Nanobody edits at a helix and strand site on a protein adenylyltransferase

A glutamate projecting from a helix, with a methionine and an isoleucine close by, marked the site studied on this protein adenylyltransferase from Methanobrevibacter. A neighbouring strand and flanking loops completed the surface. All structures and binding outcomes described here were predicted by computation, not measured.

Target sequence, possibly a single domain of the protein: MIQVSPDEMEIIINIIQKHAKNCKVLIFGSRLKGNNKKFSDLDLAFICNEGLGLKRRINLDIKFEESDLPYKVDVVDYNEASKEFKKIIDEKNKKIWDNSG

Starting nanobody sequence: QVQLVESGGALVQPGGSLRLSCAASGFKGEIYLMRWYRQAPGKEREWVAGMIVGLDMTSYEDSVKGRFTISRDDARNTVYLQMNSLKPEDTAVYYCNVLGPDDYWGQGTQVTVSS

Modelled complex:
């Protein structure tokens, strides 16, 4: 069960399509399991060829912050994540976008 | 090639019902959003209802909540908009929109709610 409303998900998907179209994007963390607080961060992992990169990561941070989402979005570049953090992401996630090829 | 064909638009009395259909064909890759928009004369096009494909999630603009229902027939690759309790302010051209890696629009179907 994903703790993201349908209209919030639409905002998220539109931002991904515009700014990270050729990536795979996963929800992980507390909002996937339903144990989140009302305003806890939404954790998104971006898996992109050659990595997400700092420029796109900063742009995504800005676009999510400018959006009408009622919580902060934590943008994670999977390629830059530690081995331990990758294991956490891989263990439990939900794919919401995949145009990575 | 990608093609979206809307149908079901008609002239109907206030309080009536209509079901709009949008047949989608030619898509390659995943479809993520299926949406309905409308444009009344002299107004900007506005979002009406949306569906997050694969997550079974729907959302509606406030003025249509409880009256309109978006649904999908996976076997026919068709999205529907069931419109009940229609009001004159629902009069508009209704457009189907599908978001995959790219954004696609239909040509529109006219809905007129009038006595």
């Amino acid at each position: 069960m994903i703790q993201v409303s349908p209209d919030e998900m639409e905002i998220i998907i539109n931002i991904i399509q515009k700014h990270a179209k050729n990536c795979k994007v996963l929800i992980f963390g507390s909002r996937l399991k339903g144990n989140n607080k009302k305003f806890s961060d939404l954790d998104l992992a971006f898996i992109c060829n050659e990595g997400l990169g700092l420029k796109r990561r900063i742009n995504l941070d800005i676009k999510f912050e400018e959006s009408d989402l009622p919580y902060k979005v934590d943008v994670v570049d999977y390629n830059e994540a530690s081995k331990e953090f990758k294991k956490i992401i891989d263990e439990k996630n939900k794919k919401i976008w995949d145009n990575s090829g | 090639q990608v093609q979206l064909v809307e149908s079901g638009g008609a002239l109907v009395q206030p309080g009536g019902s209509l079901r709009l259909s949008c047949a989608a064909s030619g898509f390659k890759g995943e479809i993520y959003l299926m949406r309905w928009y409308r444009q009344a004369p002299g107004k900007e096009r506005e979002w009406v209802a949306g569906m997050i494909v694969g997550l079974d999630m729907t959302s509606y603009e406030d003025s249509v909540k409880g009256r309109f229902t978006i649904s999908r027939d996976d076997a026919r690759n068709t999205v529907y908009l069931q419109m009940n309790s229609l009001k004159p302010e629902d009069t508009a051209v209704y457009y189907c929109n599908v978001l995959g890696p790219d954004d696609y629009w239909g040509q529109g179907t006219q809905v007129t709610v009038s006595s």

Residues were numbered sequentially along each chain, not by an antibody scheme. At the start, binder Arg35 formed a salt bridge with that glutamate, target Glu10, while CDR2 lay against target Pro6 and Met9 and CDR3 reached target Gln17 and Lys21. Each mutant was made from, and compared with, the best design so far, called the parent sequence.

The Gly54Gln edit in CDR2 raised computed binding. Glycine had made no lasting contact, whereas the glutamine packed against target Ile96 and formed a backbone hydrogen bond to target Lys94. This added hold on the strand probably explained the gain, and the edit was kept.

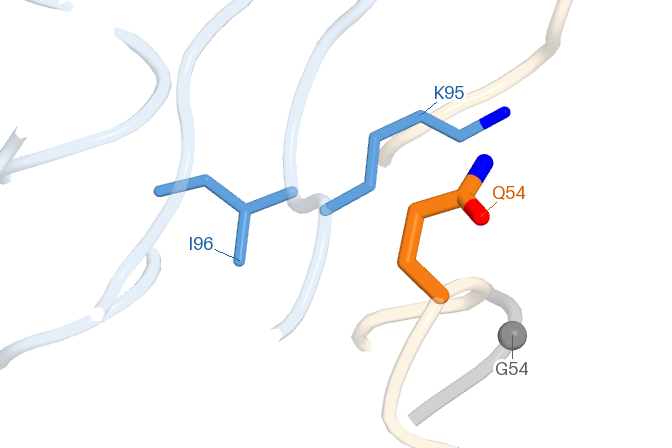
Gly54Gln is shown with the old side chain in gray, the new one in orange, and target Lys95 and Ile96 in blue. Dashes in these pictures mark polar contacts in a single prediction; some don't hold up in repeat predictions, and the text doesn't count them.

With Leu55Ile in CDR2, computed binding went down. Leucine had touched target Ile2, Met9, Lys94 and Ile96, and isoleucine kept all but Ile96. Branching nearer the backbone may have limited its reach across this largely nonpolar patch. Leucine stayed.

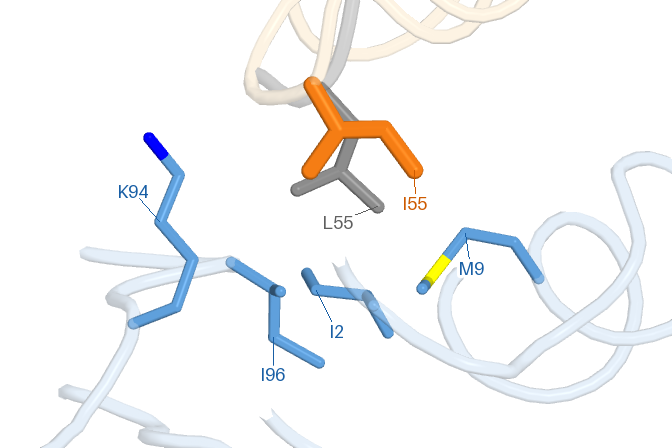
Leu55Ile is shown with target Ile2, Met9, Lys94 and Ile96.

The Gly50Ser mutant, also in CDR2, left computed binding about level. Serine offered a hydrogen bond to target Glu10 where glycine had no stable contact, but this brought no clear benefit, and the edit was not adopted.

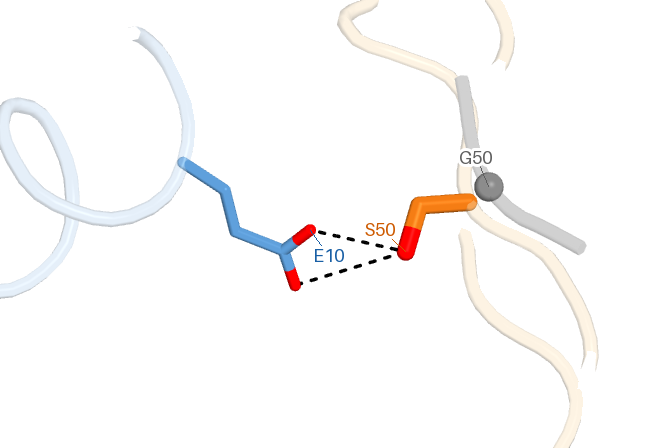
Gly50Ser is shown beside target Glu10.

Computed binding fell with Gln54Glu. The glutamate only grazed target Lys94 and Lys95, giving up the backbone hydrogen bond, and both it and binder Tyr32 lost contact with target Ile96. The nearby lysines apparently did not compensate for placing a charge beside a nonpolar side chain, and glutamine was retained.

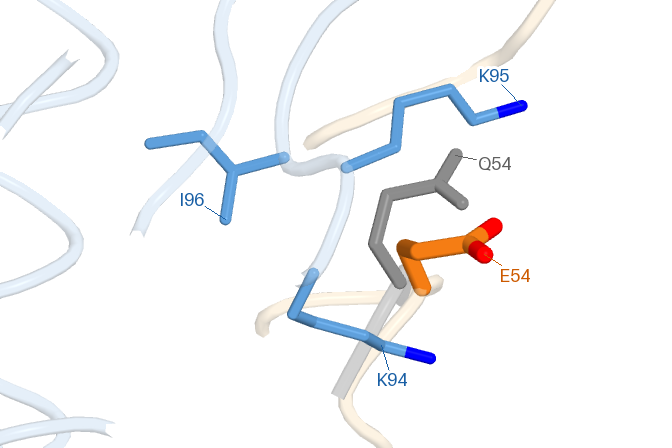
Gln54Glu is shown with target Lys94, Lys95 and Ile96.

Leu33Tyr in CDR1 sent computed binding sharply down. Leucine had rested against Glu10 and Ile13 on the target helix, while the mutant could not be placed reliably on the target and was dropped. The aromatic ring may have been too large for that space.

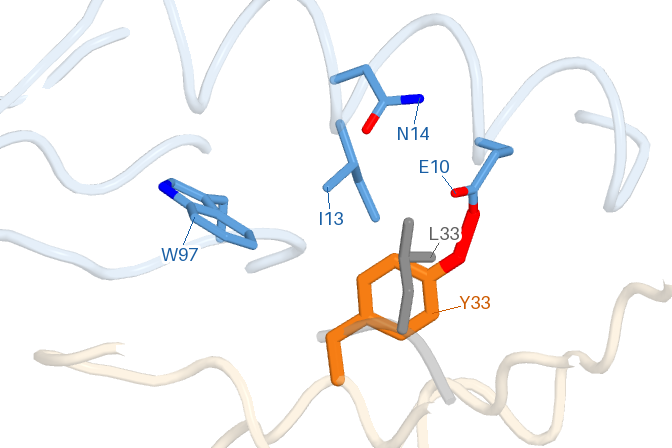
Leu33Tyr is shown with target Glu10, Ile13, Asn14 and Trp97.

Ile52Val in CDR2 and Gly100Ser in CDR3 together lowered computed binding. Isoleucine had covered target Pro6, Met9 and Glu10, but the smaller valine reached only Met9. Serine lost the glycine's faint contacts with target Gln17 and Trp97. Elsewhere, binder Gln54 let go of the strand, although binder Pro101 gained packing against target Lys21 and Trp97. Neither edit could be blamed alone, and both were discarded.

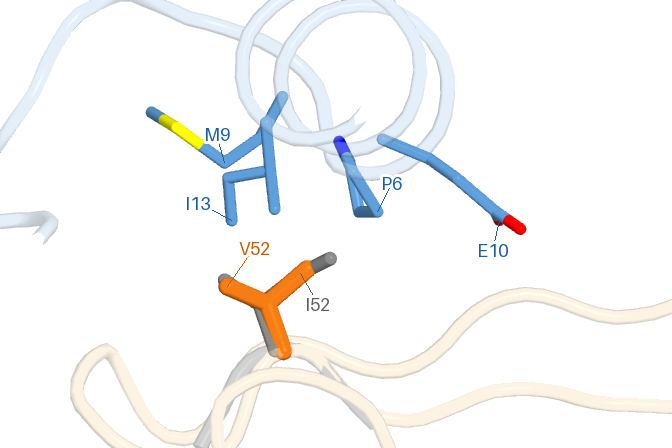
Ile52Val is shown with target Pro6, Met9, Glu10 and Ile13.

For Leu99Ile in CDR3, computed binding went down. Leucine had brushed target Ile13, Asn14 and Gln17, and isoleucine brushed only Gln17. New hydrogen bonds from the binder's Gly100 backbone and Asp103 to target Gln17 did not rescue the mutant, so the parent sequence stood.

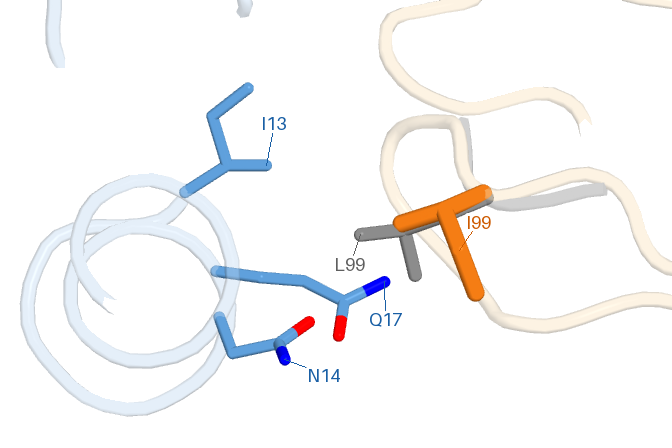
Leu99Ile is shown with target Ile13, Asn14 and Gln17.

Pro101Gln in CDR3 produced a large drop in computed binding. Proline had packed against target Asn99 and made a backbone hydrogen bond to target Gln17, whereas the mutant had no dependable binding position. The rigid ring may have held the loop in shape, and it was retained.

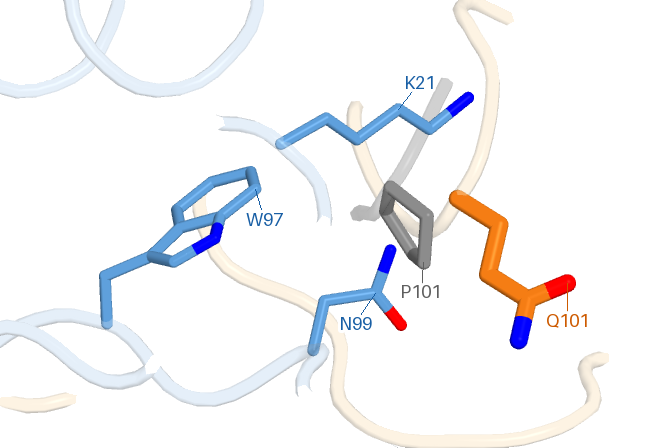
Pro101Gln is shown with target Lys21, Trp97 and Asn99.

Computed binding went far down with Arg35Met in CDR1. Arginine had both lain against target Glu10 and paired with its negative charge. The mutant gave no trustworthy complex, plausibly because neutral methionine cannot form that salt bridge, and it was set aside.

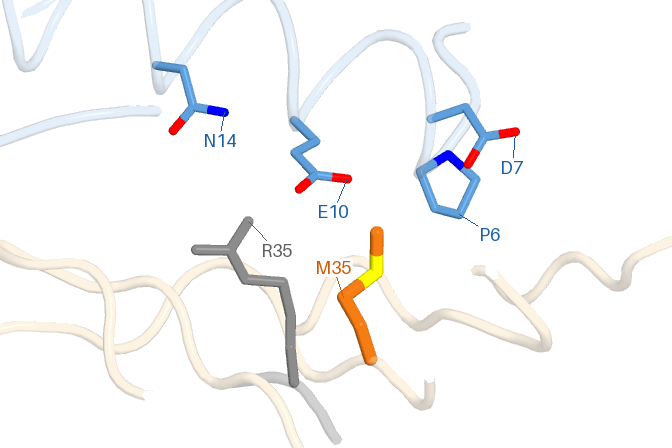
Arg35Met is shown with target Pro6, Asp7, Glu10 and Asn14.

Thr58Phe in CDR2 left computed binding essentially unchanged. Both residues merely skimmed target Pro6, suggesting that the larger ring found little to engage. The edit was not carried forward.

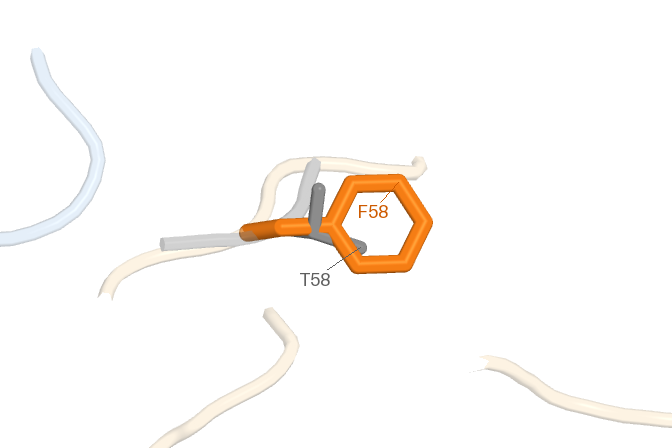
Thr58Phe is shown with no target residue near enough to draw.

The mutant combining Leu55Phe in CDR2 with Asp103Glu in CDR3 raised computed binding. Phenylalanine met the same target residues as leucine (Ile2, Met9, Lys94 and Ile96), perhaps filling the patch more fully. Glutamate lightly touched target Gln17, where aspartate had made no lasting contact. Binder Arg35 gained a hydrogen bond to target Asn14, and binder Gln54 exchanged its bond to target Lys94 for one to the backbone of target Lys95. A like-charge approach between binder Glu30 and target Asp98 disappeared, as did the packing of binder Tyr32 against target Ile96. The contributions of the two edits could not be separated, and both entered the parent sequence.

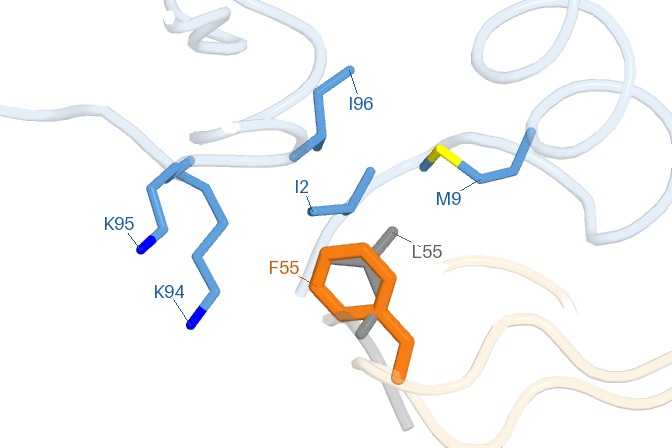
Leu55Phe is shown with target Ile2, Met9, Lys94, Lys95 and Ile96.

With Leu99Thr, computed binding fell steeply. Leucine packed against target Gln17 in this parent sequence, but threonine hardly reached it. A shorter, more polar side chain branched near the backbone seemed to fit the helix poorly, and leucine stayed.

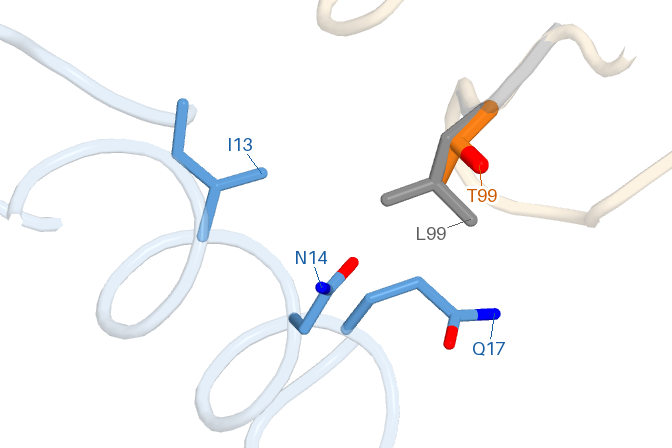
Leu99Thr is shown with target Ile13, Asn14 and Gln17.

Arg35Tyr drove computed binding far down. Arginine had linked target Glu10 and Asn14 through a salt bridge and a hydrogen bond, and the tyrosine mutant could not be positioned with confidence. As with methionine, loss of the positive charge was a likely cause, and the edit was rejected.

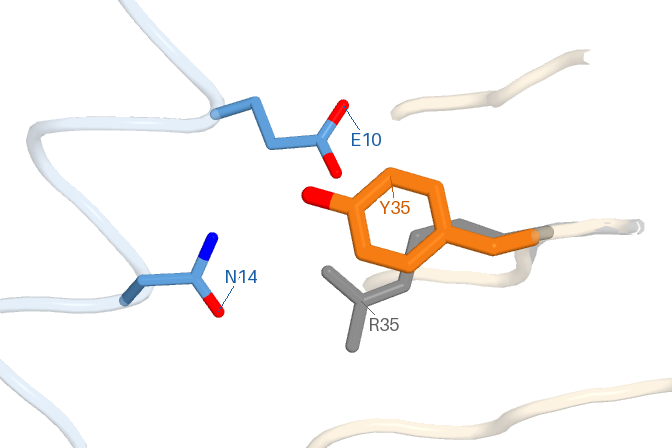
Arg35Tyr is shown laid onto the parent sequence's pose, with target Glu10 and Asn14.

Leu99Ile, now made in the parent sequence carrying Phe55 and Glu103, lowered computed binding. Both side chains packed against target Gln17, so the contacts did not explain the loss. Leucine was kept.

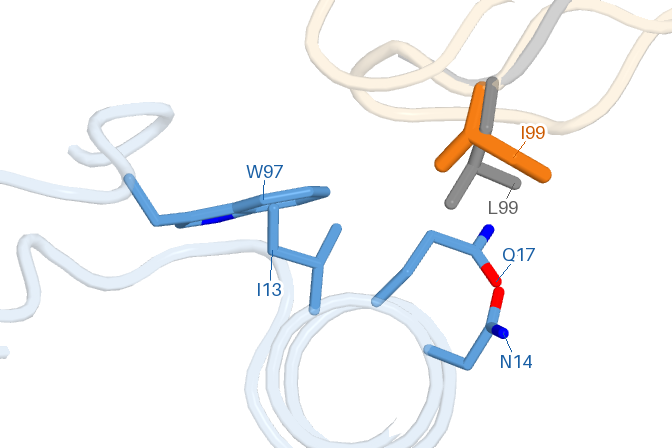
Leu99Ile is shown with target Ile13, Asn14, Gln17 and Trp97.

When Gly50Ser was made in that same parent sequence, computed binding went up. Serine again supplied a hydrogen bond to target Glu10 that glycine lacked, and this time binder Pro101 also gained packing against target Lys21. Since the edit had earlier been neutral, its value appeared to depend on the surrounding sequence. It was adopted.

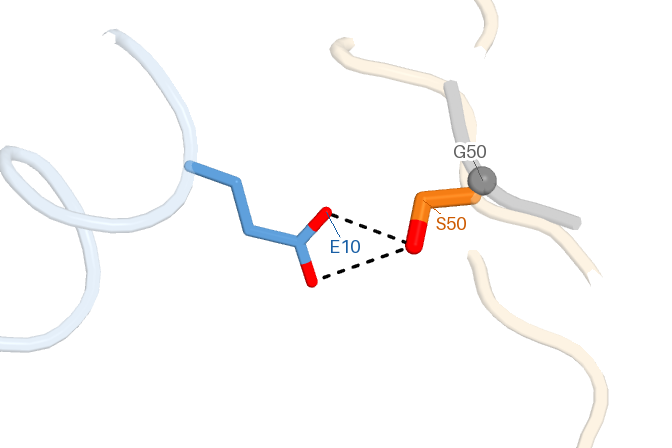
Gly50Ser is shown with target Glu10.

In the parent sequence carrying Ser50, Leu99Ile brought computed binding sharply down. Isoleucine preserved the packing against target Gln17, but binder Arg35 lost its hydrogen bond to target Asn14 and binder Pro101 left target Lys21, while binder Glu30 gained a salt bridge with target Lys95. The altered branching may have shifted how the nanobody sat on the helix. The edit was discarded.

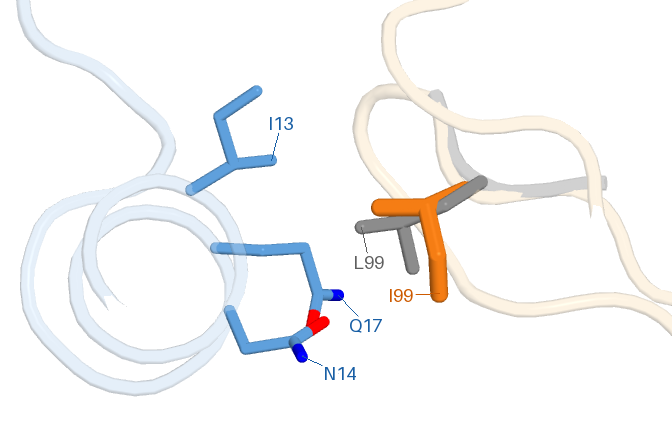
Leu99Ile is shown beside target Ile13, Asn14 and Gln17.

The best design carried Gly50Ser, Gln at position 54 from Gly54Gln, Leu55Phe and Asp103Glu. Its computed binding was far above that of the starting nanobody, and its interface was predicted with confidence.

Final nanobody sequence: QVQLVESGGALVQPGGSLRLSCAASGFKGEIYLMRWYRQAPGKEREWVASMIVQFDMTSYEDSVKGRFTISRDDARNTVYLQMNSLKPEDTAVYYCNVLGPDEYWGQGTQVTVSS

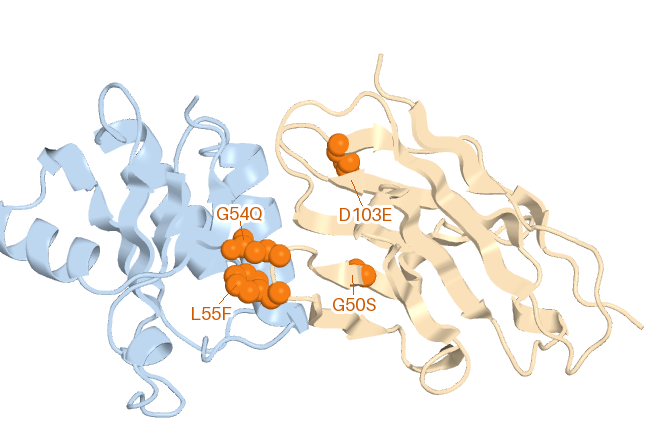
The final complex is shown with the target in pale blue, the binder in pale orange, and side chains that differ from the start as orange spheres.

Along the target helix, the predictions favored arginine at binder position 35 to engage target Glu10 and Asn14, supported in the later sequence by a small hydrogen bond donor, Ser50. They favored aliphatic side chains around this polar centre: binder Leu33 against target Glu10 and Ile13, binder Leu99 against target Gln17 and, less certainly, binder Ile52 against target Pro6 and Met9. Binder Pro101 was preferred where CDR3 met target Gln17, Lys21 and Asn99. Toward the strand, they favored neutral Gln54 and a large nonpolar residue at binder position 55, with phenylalanine tested only alongside Glu103. Binder Tyr32, Met57 and Asp102 also contacted the target but were never varied.

The predictions argued against replacing binder Arg35 with an uncharged residue, enlarging Leu33 to tyrosine, exchanging Pro101 for glutamine, placing a negative charge at position 54, or using side chains branched next to the backbone at positions 55 and 99.